Nanobody mutants against an invasion associated locus B family protein

The starting design is a 120-residue nanobody, and how it sits on its target is uncertain, because modelling gives it no reliable position. The target is an invasion associated locus B family protein from Rhodospirillales. All structures and binding effects here are computed predictions, not experimental measurements.

Target sequence: MRLMRERLMMACLLAALTALPAMAQDRTVATFGDWSLRCEAGPPRNCETATTLSNQESRPMAQIVVGRLNPQAPVLVMAHLPLNVQLPAGVRLMLDNAPIVLQYQRCVPQGCFATIEVDDALMRRLRAEPAGARLMFQDATRREITLAVPMRGFAQAQAALAAQR

Starting nanobody: ELQLVESGGGLVQAGGSLTVSCAASGDTGSILVMGWSRQAPGKERELVAEITWDGSTNYADTVKGRFTISRDNAKNTLYLQMNSLKPEDTAMYYCAARRLNKAGRFQLHWGQGTQVTVSG

This is the structural model for those sequences.
Amino acid sequence: MRLMRERLMMACLLAALTALPAMAQDRTVATFGDWSLRCEAGPPRNCETATTLSNQESRPMAQIVVGRLNPQAPVLVMAHLPLNVQLPAGVRLMLDNAPIVLQYQRCVPQGCFATIEVDDALMRRLRAEPAGARLMFQDATRREITLAVPMRGFAQAQAALAAQR
Amino acid sequence: ELQLVESGGGLVQAGGSLTVSCAASGDTGSILVMGWSRQAPGKERELVAEITWDGSTNYADTVKGRFTISRDNAKNTLYLQMNSLKPEDTAMYYCAARRLNKAGRFQLHWGQGTQVTVSG
Repeated sequence: MRLMRERLMMACLLAALTALPAMAQDRTVATFGDWSLRCEAGPPRNCETATTLSNQESRPMAQIVVGRLNPQAPVLVMAHLPLNVQLPAGVRLMLDNAPIVLQYQRCVPQGCFATIEVDDALMRRLRAEPAGARLMFQDATRREITLAVPMRGFAQAQAALAAQR
Repeated sequence: ELQLVESGGGLVQAGGSLTVSCAASGDTGSILVMGWSRQAPGKERELVAEITWDGSTNYADTVKGRFTISRDNAKNTLYLQMNSLKPEDTAMYYCAARRLNKAGRFQLHWGQGTQVTVSG
């Protein structure tokens, strides 16, 4: 018993000595339907809303993040896609019959990112939580990929995000 | 394995200027936002300035008009030009980067810090 406590104390001391604040992952602080509010530990405490996009086999393939990268930046819709994508085809967000084109910004080992700035009109369309929203892009072999975008809870998630400011 | 290394801190007289730098190495391509925060003795760490990959900037009210953040993408180096320094600017200055990890979660990385001391 005493020897086990001494080893636990040494392990705790070693963990404390190695617990430098080198990184912190964001945390889900609330969930509203299909959308999560995720926040960094503060300060500053940056928050965003996000949803996972799954294929027809319910396997996660992508995510959409809606928020600001910093308090002075515009609100973005950011799609985080897998690496094997056909860049010239672009990325389309379909909320109804009119496509919204997201621009590919860059690809890194963690995937490819495409964004669009969200103006008031786009935010109103998103907050209406349209049924049948889709994200469309091509894989590297030019096959069309369509992922359902779950919109249930988006308006509540965005209201909660606004309250964090 | 993103690493951030600050340099350029030191002692400076009130009213003076100083530039601190942050060299980023490793997986720098996944960085979305870089910035500076500071922590004075007995105080919580506070944001000073940040810059996104597209160039948008954000400044704390206490440094607006005196401090300028910039980034050299070719060198993966972040700068903070500090002008009209005041004794209350005395703090440890930390470089920070927000990146996307392999699990699709955002991660905030910190450097070790560089001390800025403003006398007078």

Residues are numbered sequentially along each chain, not by an antibody scheme. Every mutation is in the binder, and each mutant is built on and compared with the best design so far, called the template.

The first mutation, p.Leu108Phe, puts an aromatic ring into CDR3, the third binding loop, replacing a leucine whose contacts are unknown. All told, this mutant is predicted to bind more weakly than the template. Its placement is still uncertain, but extra hydrophobic bulk appears unhelpful here.

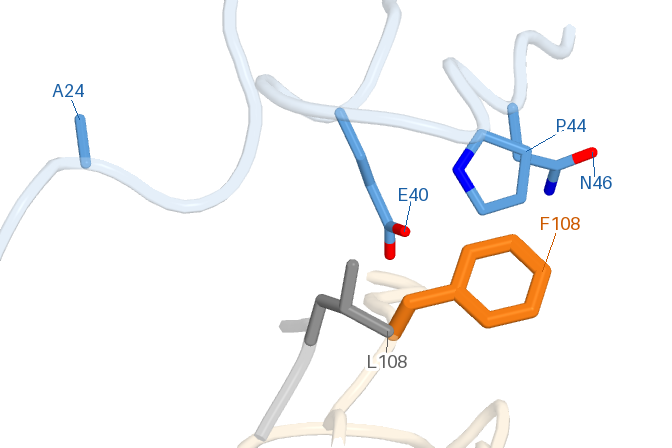
Binder mutation p.Leu108Phe, with the old side chain gray, the new one orange, and target Ala24, Glu40, Pro44 and Asn46 blue. Each close-up shows one of several predicted models, with close polar atoms joined by dashes; the text goes by what most predictions agree on, which may be fewer bonds.

Next, p.Leu32Tyr in CDR1 comes with p.Phe106Tyr in CDR3. Neither original residue has an identifiable partner. The pair may render the binder less potent than the template, the model suggests. Both positions gain a hydroxyl, but no dependable complex emerges, and this mutant cannot separate their effects.

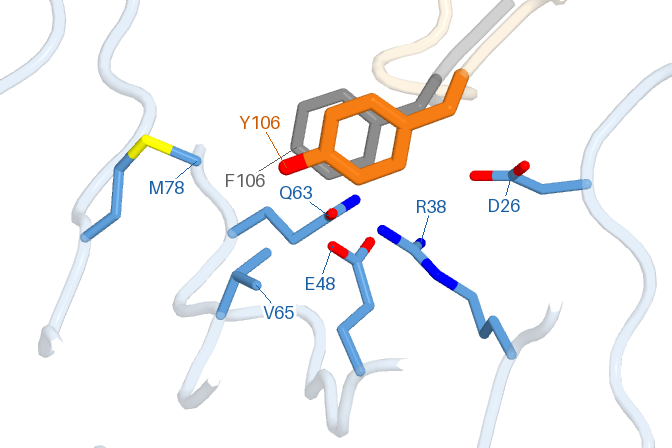
The p.Phe106Tyr site, with target residues including Asp26, Glu48 and Val65.

In CDR3, p.Arg98Leu replaces an arginine whose contacts are unresolved. From the prediction, it seems this mutant binds less strongly than the template. Leucine's contacts are no clearer, though losing a charge and several hydrogen-bond donors could matter.

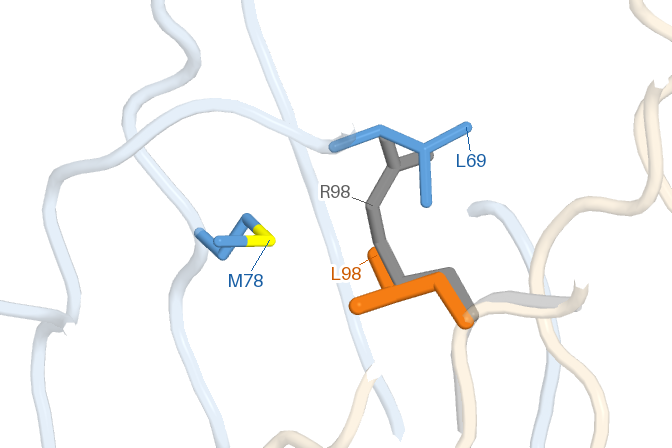
The p.Arg98Leu site with target Leu69 and Met78, the old binder overlaid on the new pose.

With p.His109Met, a flexible, nonpolar chain replaces a CDR3 histidine that has no established partner. We'd expect binding to be weaker than the template's. The nanobody remains unsettled on the target, so contacts offer no explanation.

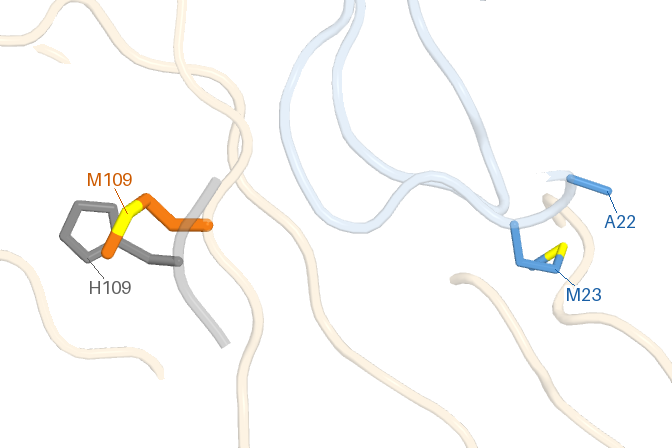
A view of p.His109Met with target Ala22 and Met23.

Now p.Leu32Tyr appears alone, with the leucine's surroundings still undefined. The computed verdict is detrimental. There is no trustworthy interface to inspect, but this tyrosine is unfavorable even without the change at binder position 106, perhaps because of its size.

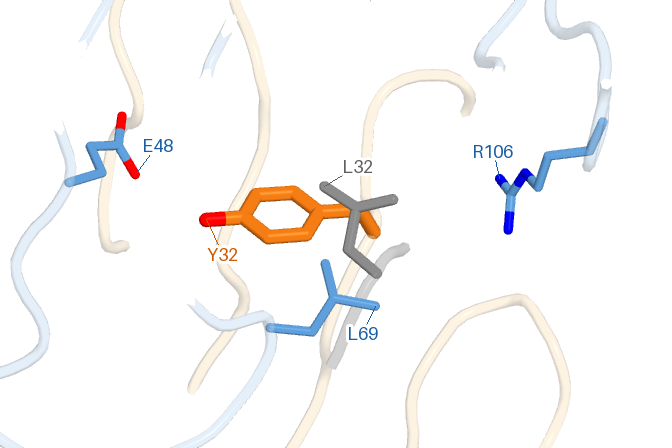
A view of p.Leu32Tyr with target Glu48, Leu69 and Arg106.

Together, p.Ser30Tyr in CDR1 and p.Asn58Leu in CDR2 replace small polar residues whose partners are unknown. All told, the double mutant's modelled binding is weaker than the template's. It finds no convincing position, and either the added ring or the lost amide could be responsible.

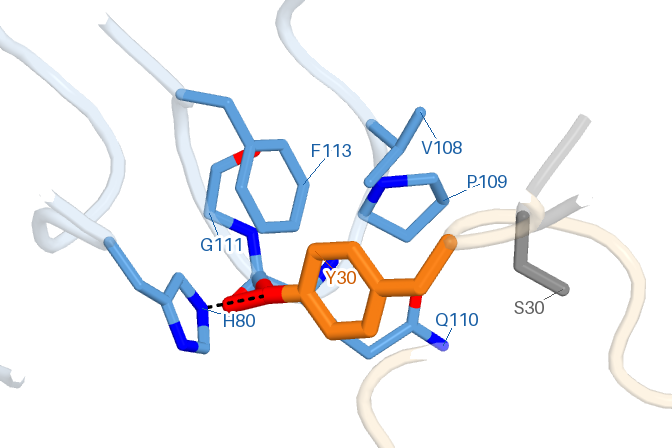
The p.Ser30Tyr site, with target residues including Val108, Gln110 and Phe113.

The mutation p.His109Leu puts a branched hydrocarbon in place of the unplaced CDR3 histidine. It is predicted to render the binder less potent than the template. The geometry stays uncertain, although the methionine and leucine results together suggest that hydrophobicity alone cannot replace histidine.

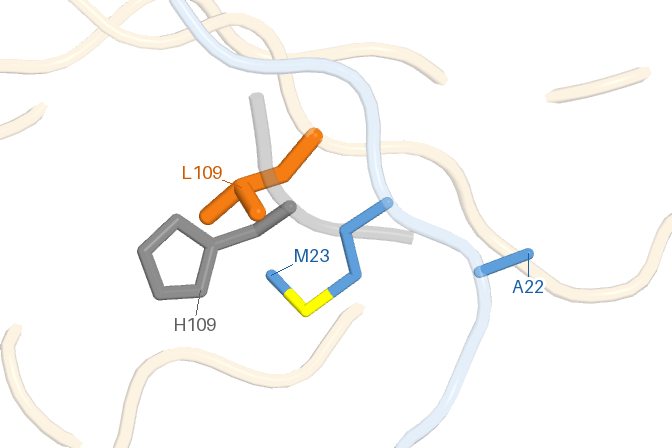
A view of p.His109Leu with target Ala22 and Met23.

Another pair combines p.Trp53Pro in CDR2 with p.His109Phe, again with no starting contacts to consult. It seems from the modelling that this mutant binds less strongly than the template. It has no settled pose either. Proline removes a broad ring and constrains the backbone, while phenylalanine lacks histidine's polar nitrogens, and either could be costly.

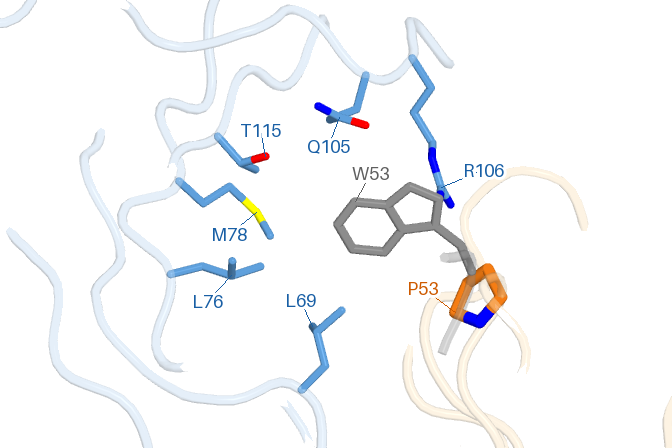
The p.Trp53Pro site, with target residues including Leu69, Gln105 and Arg106.

In CDR3, p.Arg105Glu reverses the charge of a residue whose partners are undetermined. For this mutant, we'd expect weaker binding than the template's. A preference for positive charge is plausible, but the modelled complex is too uncertain to show it.

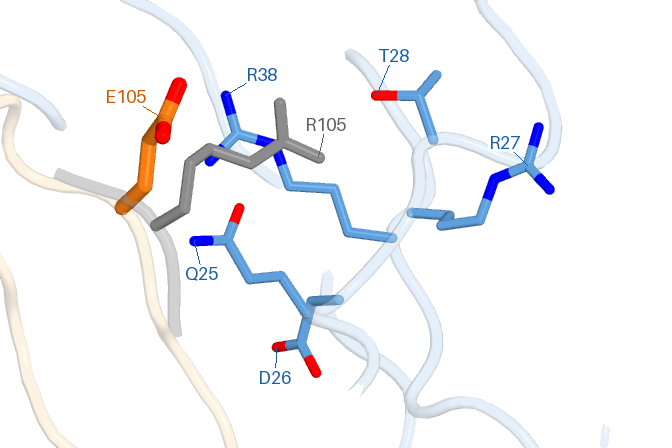
The p.Arg105Glu site, with target residues including Asp26, Thr28 and Arg38.

The mutations p.Ser56Gly in CDR2 and p.Leu100Asp in CDR3 remove a hydroxyl and turn a hydrophobic residue acidic. Neither old side chain can be reliably located on the target. The pair's predicted effect is detrimental. The new residues cannot be located either, leaving both added flexibility and added charge as possible causes.

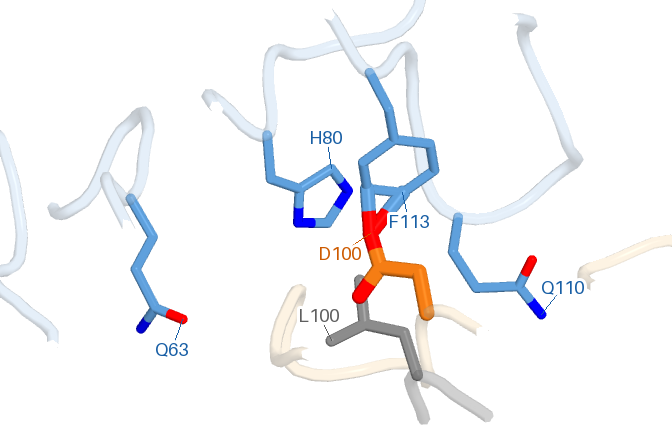
A view of p.Leu100Asp with target Gln63, His80, Gln110 and Phe113.

With p.Leu108Thr, a smaller, polar residue replaces a CDR3 leucine that has no defined contacts. All told, this mutant is predicted to bind more strongly, and it becomes the template. The nanobody now has an interpretable pose. Its Thr108 side chain hydrogen-bonds to target Glu40 and Asn46, and its backbone also bonds to that glutamate. This polar neighborhood probably suits a small hydroxyl-bearing residue better than leucine or phenylalanine.

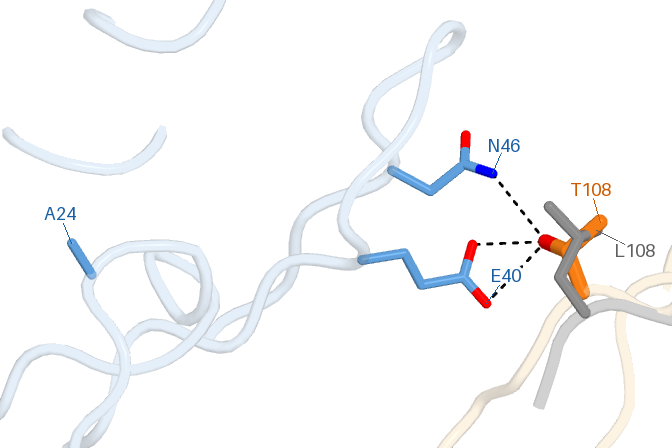
A view of p.Leu108Thr with target Ala24, Glu40 and Asn46.

On this template, p.Ser30Gln lengthens a CDR1 serine that just grazes target Arg106, Val108 and Gln110. By the model's estimate, it may render the binder less potent. The pose becomes uncertain again. Space may be limited here, which would also fit the earlier tyrosine, though that came with a second mutation.

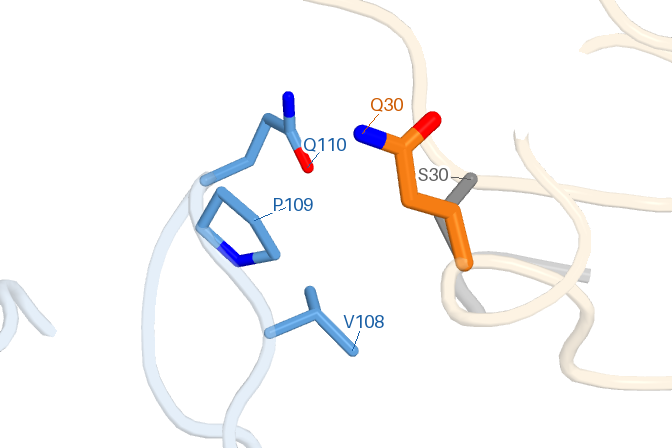
A view of p.Ser30Gln with target Val108, Pro109 and Gln110.

Next come p.Thr57Ile in CDR2 and p.Asn101Gly in CDR3. The threonine only brushes target Gln72, and the asparagine does the same to target Gln110. It seems from the prediction that this mutant binds far more strongly, so both mutations join Thr108 in the template.

The new residues touch little themselves: the isoleucine skims target Asn70 and Gln72, and the glycine stays in faint contact with target Gln110. Elsewhere, binder Leu47 now rests against target Pro44, while binder Ser56 gains a backbone hydrogen bond to target Asn70 and packing against target Ala73. Isoleucine may steady its strand and glycine may let CDR3 turn more easily, but neither can be credited alone.

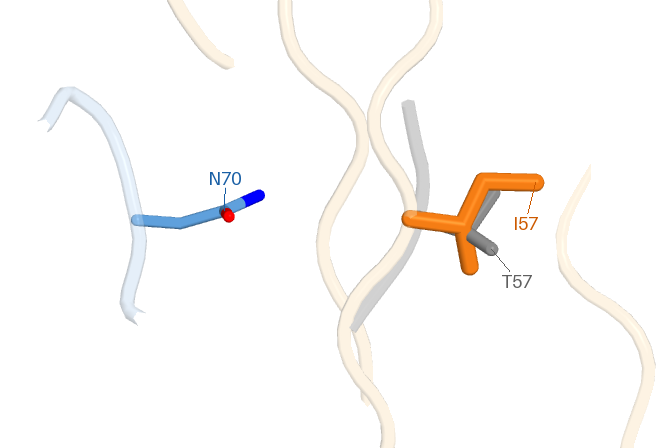
The p.Thr57Ile site with target Asn70, the old binder overlaid on the new pose.

The mutation p.His109Leu returns, now replacing a histidine that lies against target Met23. We'd expect binding to be weaker than the template's. Leucine finds no lasting partner, and backbone hydrogen bonds disappear between binder Gly104 and target Arg38 and between binder Phe106 and target Asp26. Binder Leu100 and Phe106 gain packing against target Gln110 and Phe113 respectively, and binder Thr108 picks up a hydrogen bond to target Asn46. The loop apparently shifts, losing more than it gains.

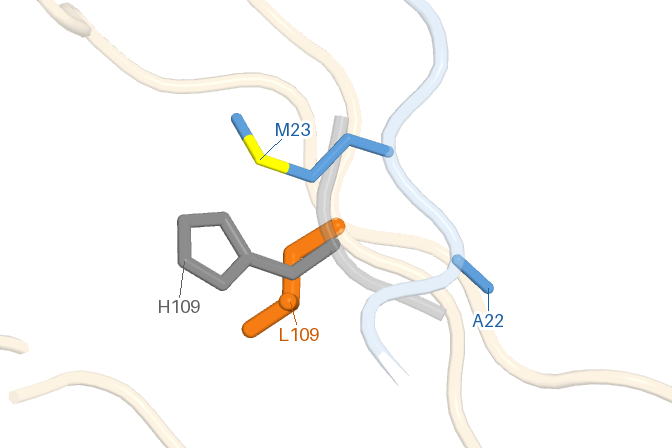
The p.His109Leu site with target Ala22 and Met23.

The mutation p.Arg105Lys keeps a positive charge but changes its shape. The arginine lies along target Gln25, Asp26 and the like-charged Arg38, forming a salt bridge with the aspartate and a hydrogen bond to target Thr28. The computed verdict is detrimental. Lysine makes only glancing contact with target Asp26 and Arg38. Since glutamate also fares worse, the position probably depends on arginine's flat, multiply hydrogen-bonding tip, beyond its charge.

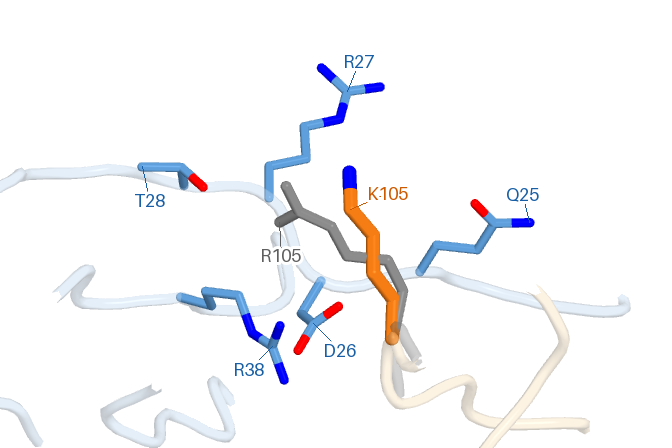
The p.Arg105Lys site, with target residues including Gln25, Asp26, Thr28 and Arg38.

The best design overall carries p.Thr57Ile, p.Asn101Gly and p.Leu108Thr. Its predicted binding is far better than the starting design's, with moderate confidence in the modelled interface.

Its sequence: ELQLVESGGGLVQAGGSLTVSCAASGDTGSILVMGWSRQAPGKERELVAEITWDGSINYADTVKGRFTISRDNAKNTLYLQMNSLKPEDTAMYYCAARRLGKAGRFQTHWGQGTQVTVSG

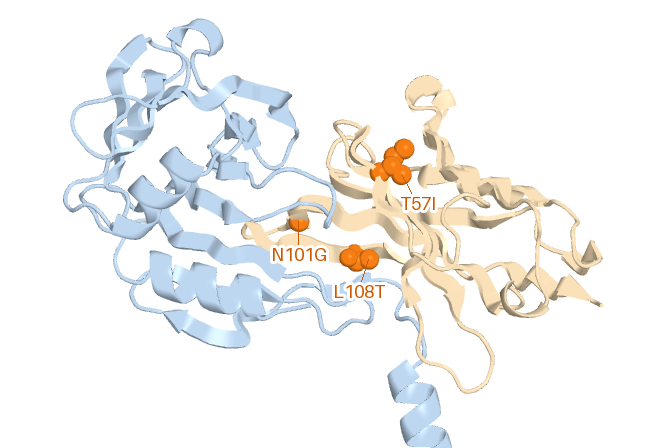
The whole final complex, with the target pale blue, the binder pale orange, and side chains that differ from the start as orange spheres.

For this target, the predictions favor a CDR3 that runs alongside target residues 22 to 26. Binder Phe106, Thr108 and Trp110 pair backbone to backbone with target Asp26, Ala24 and Ala22 respectively. Along that stretch of the binder, the preferred side chains are arginine at 105 for target Asp26 and Thr28, small polar threonine at 108 for target Glu40, and histidine at 109 against target Met23. Earlier in the loop, binder Arg98 hydrogen-bonds to target Asn46 and the backbone of target Leu69, while the binder's hydrophobic Leu100 meets target His80 and Phe113.

The other loops broaden the modelled interface. Binder Leu32, Val33 and Thr52 gather around target Leu69, binder Trp53 covers target Gln105 and Arg106, and binder Ser56 and Asn58 engage the target loop from Asn70 to Ala73. Binder Ile57 and Gly101 are favored as a pair, apparently for how they seat other residues.

The predictions argue against leucine or phenylalanine at binder position 108, hydrophobic replacements at 109, leucine at 98, tyrosine at 32, a larger residue than serine at 30, and either glutamate or lysine at 105.